Antibody Fv design against a MoaD/ThiS family protein

The target is a MoaD/ThiS family protein from Candidatus Bathyarchaeota archaeon: MIMRVLFKFYGNLMNYFGEKASIEVEEGVTVQEALMKLKLVDGTPAYASIFVNTHLQMFIVFVSGKHADLNTRLKGENVEVTVLPPIMGG

The starting Fv, numbered sequentially along each chain: VH: QVHLVQSGAEVKEPGSSVTVSCKASGGTSNFYFLSWVRQAPGQGLEWMGGIWFGKGLPTSAQRFQGRVTFTADESTTTVYMDLSSLRSDDTAVYYCARMDFGGDDDEDYDFEFGFDSWGQGTLVTVSS VL: EIVMTQSPATLSLSSGERATLSCRASRSVRKDLAWYQQKPGQAPRLLIYDASKLGTGFSARFAGSGSGTEFTLTISSLQSEDSAIYYCQQADFDSPLTFGQGTKVEIK

Every structure and binding effect described here is a computational prediction, not a measurement.

The first mutant combines heavy-chain F31->G and K55->S with light-chain R30->N. F31 lies against target I60, F62 and H67, K55 against target I60, and R30 against target M14. Its predicted affinity trails that of the baseline, the starting design. G31 and S55 only graze the target and N30 loses contact, so stripping away side-chain surface probably explains the drop.

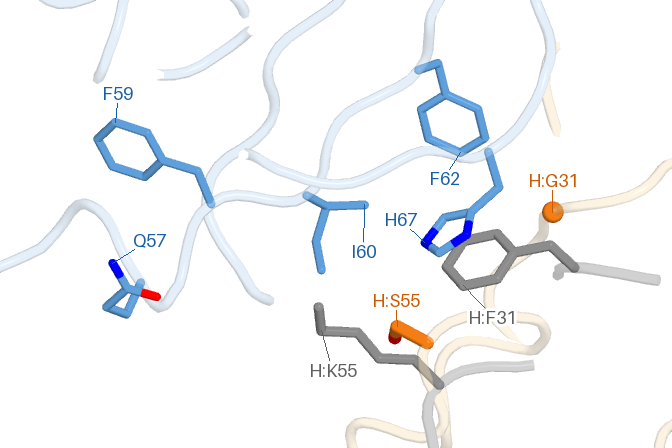
Heavy-chain F31->G and K55->S near target I60, F62 and H67, with old side chains gray, new ones orange and target residues blue. Each close-up shows one of several predicted models, with close polar atoms joined by dashes; the description keeps to bonds found in a majority of the models.

Heavy-chain F111->W enlarges a CDR-H3 ring that touches target F62, T82 and L84. This sequence is predicted to bind about as tightly as the baseline. W111 exchanges target T82 for Y10, adding a backbone hydrogen bond there, apparently an even trade.

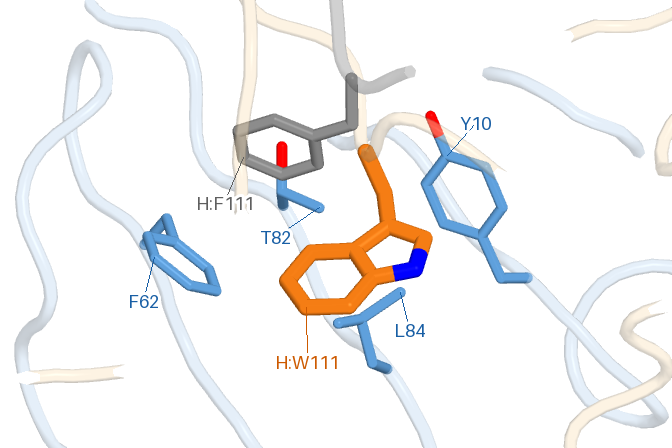
Heavy-chain F111->W with target Y10, F62, T82 and L84.

Heavy-chain F31->L replaces the CDR-H1 ring that covers target I60, F62 and H67. Owing to this edit, the modelled complex weakens. L31 no longer reaches I60, and heavy-chain F111 loses target F62 and T82. Hydrophobicity alone seems insufficient here; the patch likely needs the breadth of a ring.

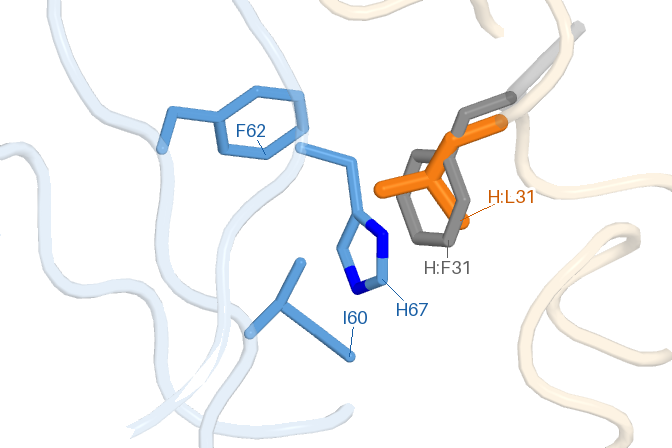
Heavy-chain F31->L with target I60, F62 and H67.

Heavy-chain F31->D, F33->Y and Y109->F come together. F31 covers the target's I60 patch, F33 touches target I87, and Y109 meets target S64, G65 and E80. Once they are introduced, the predicted interaction weakens. Y33 keeps I87, while F109 moves toward target F62 and T82. D31 retains only target H67, and a charge beside this largely nonpolar patch is the likeliest cost.

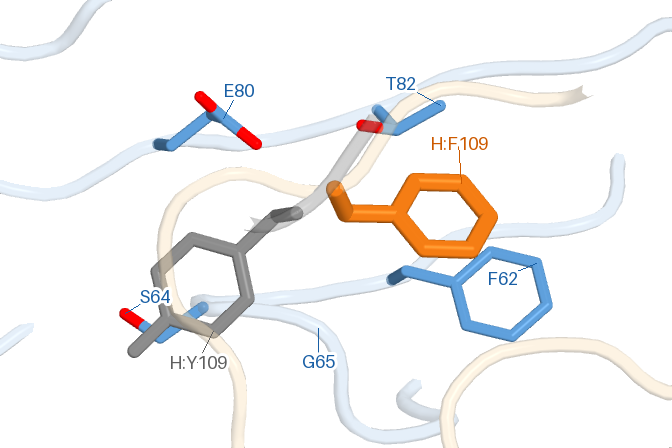
Heavy-chain Y109->F with target F62, S64, G65, E80 and T82.

The next mutant has heavy-chain F111->V with light-chain F93->M and S95->W. F111 touches target F62, T82 and L84. F93 rests on target L84, P85 and I87 and pairs its backbone with I87 and M88, which S95 just brushes. The computed verdict is little change. The binder shifts, V111 loses L84, and M93 keeps only L84. W95 now covers P85 and I87, perhaps making up for the lost ring.

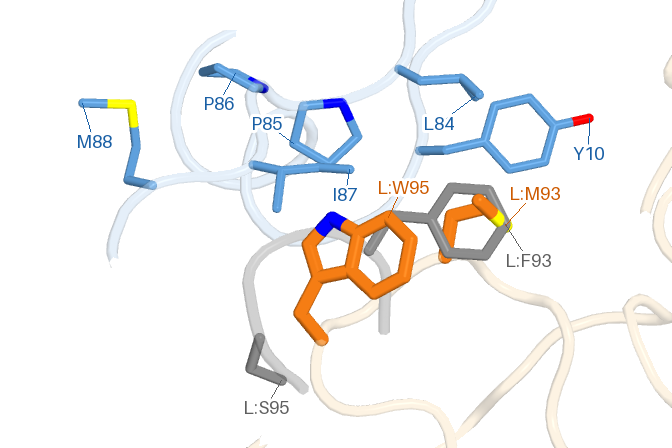
Light-chain F93->M and S95->W with target L84, P85, I87 and M88.

Heavy-chain E107->D shortens a CDR-H3 residue that has no lasting contact with the target. With it in place, the binder roughly matches the baseline in the predictions. D107 merely skims target E80, so it probably has little to gain or lose.

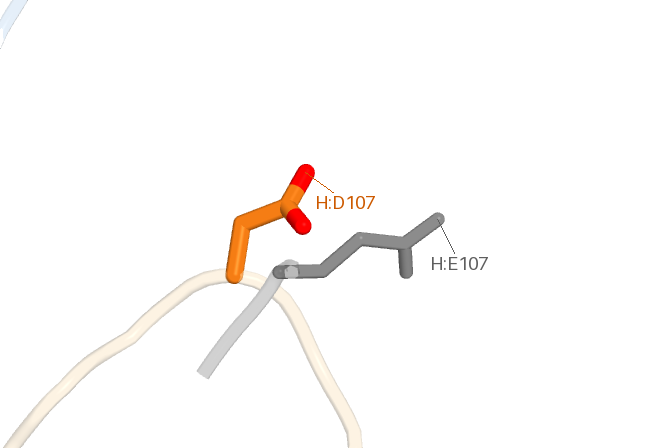
Heavy-chain E107->D, with no target residue near enough to draw.

Heavy-chain F31->N and Y109->F are joined by light-chain R30->N. The old residues touch the target's I60 patch, its S64, G65 and E80, and its M14, respectively. The predicted affinity falls below the baseline's. The model cannot place this binder reliably, so contacts offer no explanation, though the result fits the other replacements of F31.

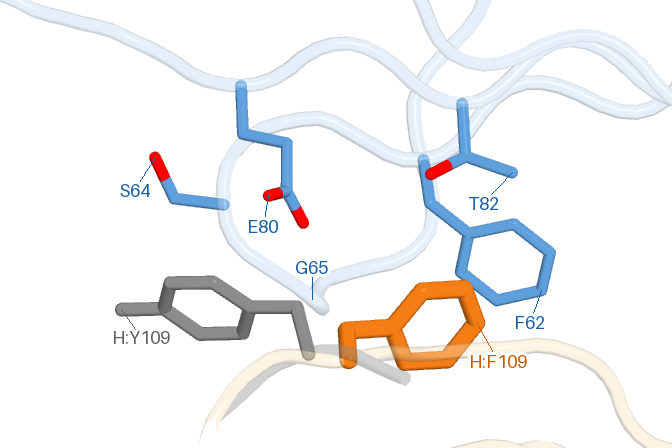
Heavy-chain Y109->F with target F62, S64, G65, E80 and T82.

Another mutant carries heavy-chain F33->Y and Y109->F with light-chain S95->K. F33 touches target I87, Y109 meets target S64, G65 and E80, and S95 brushes target I87 and M88. This sequence is expected to bind with essentially unchanged tightness. Y33 and K95 behave like their predecessors, while F109 takes up the target F62 and T82 contacts that heavy-chain F111 loses. The same two heavy-chain edits accompanied F31->D, which points to that edit as the earlier liability.

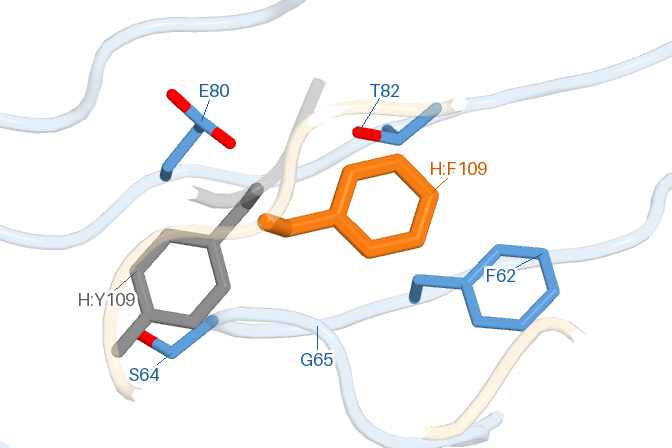
Heavy-chain Y109->F with target F62, S64, G65, E80 and T82.

Heavy-chain T28->S and F33->A are combined with light-chain R30->N. T28 makes no regular contact, F33 touches target I87, and R30 touches target M14. With these edits, the modelled complex weakens. A33 meets target M88 instead, N30 hardly reaches M14, and heavy-chain W47 and W52 lose target I87 and P86, respectively. Removing the ring may loosen the aromatic cluster around I87, although R30->N could also contribute.

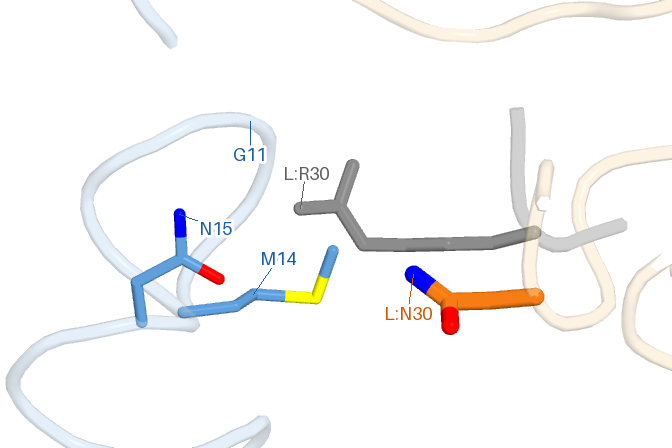
Light-chain R30->N with target G11, M14 and N15.

Heavy-chain T59->R, E107->Q and F111->L follow. T59 hydrogen-bonds to the backbone of target I87 and G89, E107 has no settled contact, and F111 touches target F62, T82 and L84. Once they are introduced, the predicted interaction strengthens, and this mutant becomes the baseline. R59 keeps those hydrogen bonds, L111 trades T82 for Y10, and heavy-chain W47 and light-chain P96 gain target M88. A snugger hold on the target's C-terminal tail may help, as may removing a negative charge near target E80, but no edit is isolated.

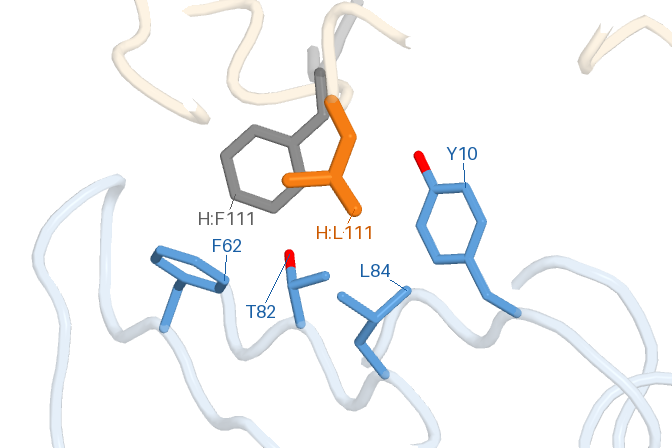
Heavy-chain F111->L with target Y10, F62, T82 and L84.

The next edits are heavy-chain R59->S and light-chain F93->L and S95->L. R59 bonds to the backbone of target I87 and G89, F93 runs along target L84, P85, I87 and M88, and S95 brushes the last two. The computed verdict is strongly detrimental. The binder shifts and L93 keeps only L84, although S59 and L95 touch I87 and S59 bonds to the M88 backbone. Disturbing the grip of both chains on the tail is the probable cause.

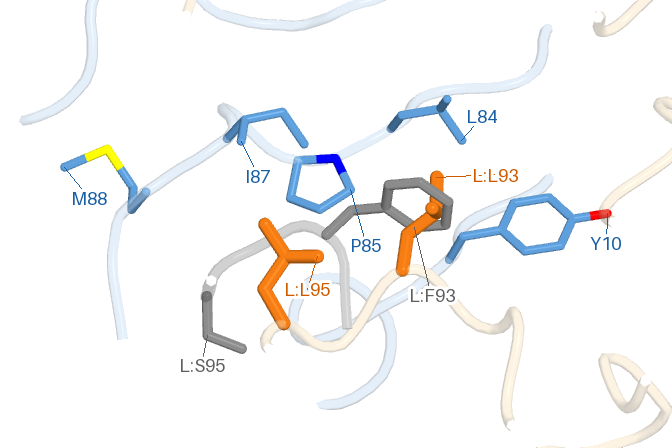
Light-chain F93->L and S95->L with target L84, P85, I87 and M88.

Heavy-chain R59->Y comes with light-chain F93->S and L97->V. All three old residues engage target I87, with R59 and F93 bonding to the tail's backbone. With these in place, the binder is predicted to underperform the baseline by a wide margin. Y59 touches target I87 and M88 without hydrogen bonds, S93 keeps target L84 and bonds to target G11, and V97 loses contact. Nonpolar contact at heavy-chain 59 apparently cannot offset so much lost hold on the tail.

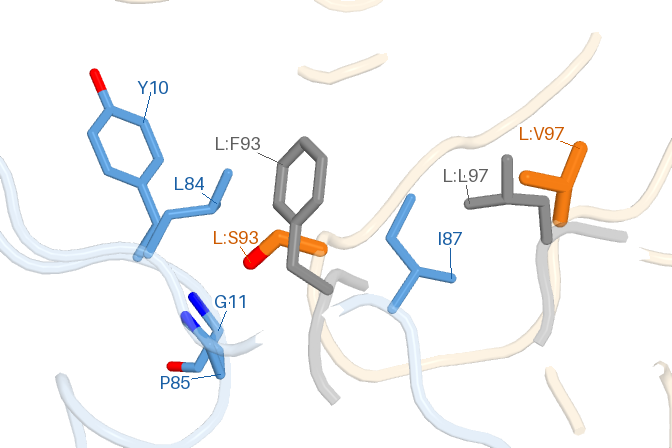
Light-chain F93->S and L97->V with target G11, L84, P85 and I87.

Heavy-chain Y109->F is now made alone, removing the hydroxyl from a ring beside target S64, G65 and E80. The predicted affinity exceeds that of the baseline, and the edit is carried forward. F109 touches target F62, G65 and T82 and makes a backbone hydrogen bond to target K8. It may fill space at T82 that heavy-chain L111 leaves open, which would make the benefit depend on its neighbour.

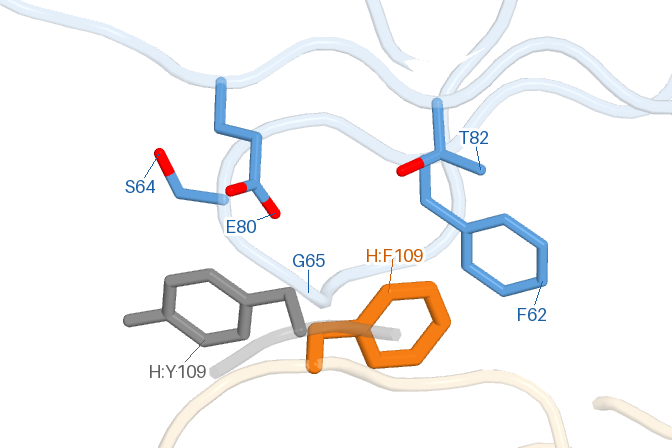
Heavy-chain Y109->F with target F62, S64, G65, E80 and T82.

Heavy-chain F109->Y and L111->Y are combined with light-chain A91->F. F109 touches target F62, G65 and T82, L111 touches target Y10, F62 and L84, and A91 has no steady contact. This sequence is predicted to bind more tightly and becomes the baseline. Y111 covers F62 and T82, while Y109 returns to target S64, G65 and E80, hydrogen-bonding to S64 and E80. The two rings seem to divide the surface well, though an indirect effect of F91, which stays clear of the target, is possible.

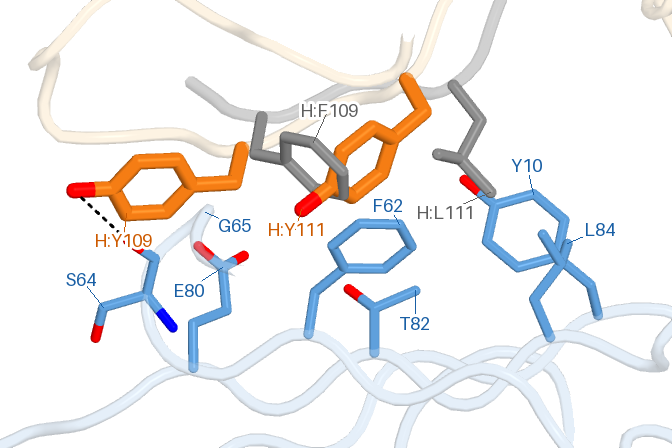
Heavy-chain F109->Y and L111->Y with target F62, S64, G65, E80 and T82.

Heavy-chain L57->N and F101->N are made with light-chain F93->L. L57 touches target M58, F101 touches target F62 and L84, and F93 lies along the tail. Owing to these edits, the modelled complex weakens greatly. L93 preserves the contacts of F93, but both asparagines lose the target. The likelier cause is therefore the retreat from nonpolar M58, F62 and L84.

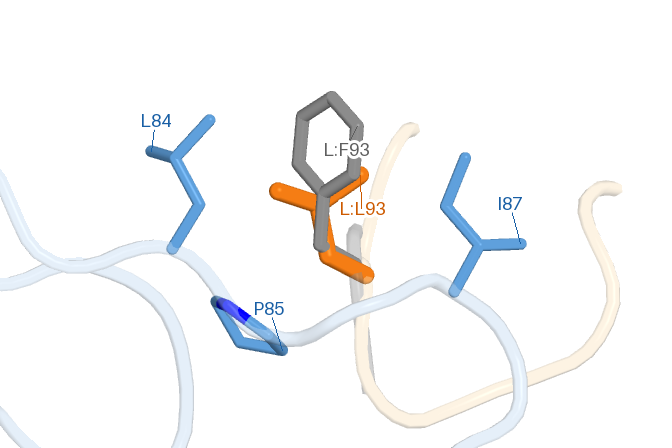
Light-chain F93->L with target L84, P85 and I87.

The best design carries heavy-chain T59->R, E107->Q and F111->Y and light-chain A91->F, with heavy-chain 109 back to tyrosine. It is predicted to bind far better than the start, with a confidently modelled interface.

Its sequence is: VH: QVHLVQSGAEVKEPGSSVTVSCKASGGTSNFYFLSWVRQAPGQGLEWMGGIWFGKGLPRSAQRFQGRVTFTADESTTTVYMDLSSLRSDDTAVYYCARMDFGGDDDQDYDYEFGFDSWGQGTLVTVSS VL: EIVMTQSPATLSLSSGERATLSCRASRSVRKDLAWYQQKPGQAPRLLIYDASKLGTGFSARFAGSGSGTEFTLTISSLQSEDSAIYYCQQFDFDSPLTFGQGTKVEIK

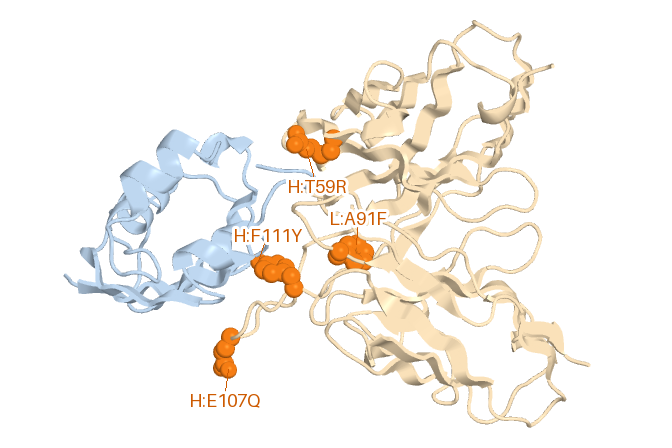
The final complex, with the target pale blue, the binder pale orange and side chains that differ from the start as orange spheres.

The predictions favor broad nonpolar cover of target M58, I60, F62 and L84. The clearest preference is for phenylalanine at heavy-chain 31, with L57 and F101 in that chain also worth keeping hydrophobic. Heavy-chain 111 accepts several hydrophobic side chains and is best chosen together with an aromatic at 109, so that one of them covers target T82. Nearby, heavy-chain D108 and D110 form salt bridges with target K8 in the best design.

The predictions also favor enclosing target I87 with heavy-chain F33, W47 and W52 and light-chain F93 and L97. The tail's backbone suits hydrogen-bond donors such as heavy-chain R59, which bonds along target P86 to G89 in the best design. Avoid small or polar replacements at heavy-chain 31, 33, 57 and 101, and changing heavy-chain 59 and light-chain 93 together, bearing in mind that of these only position 31 is tested alone.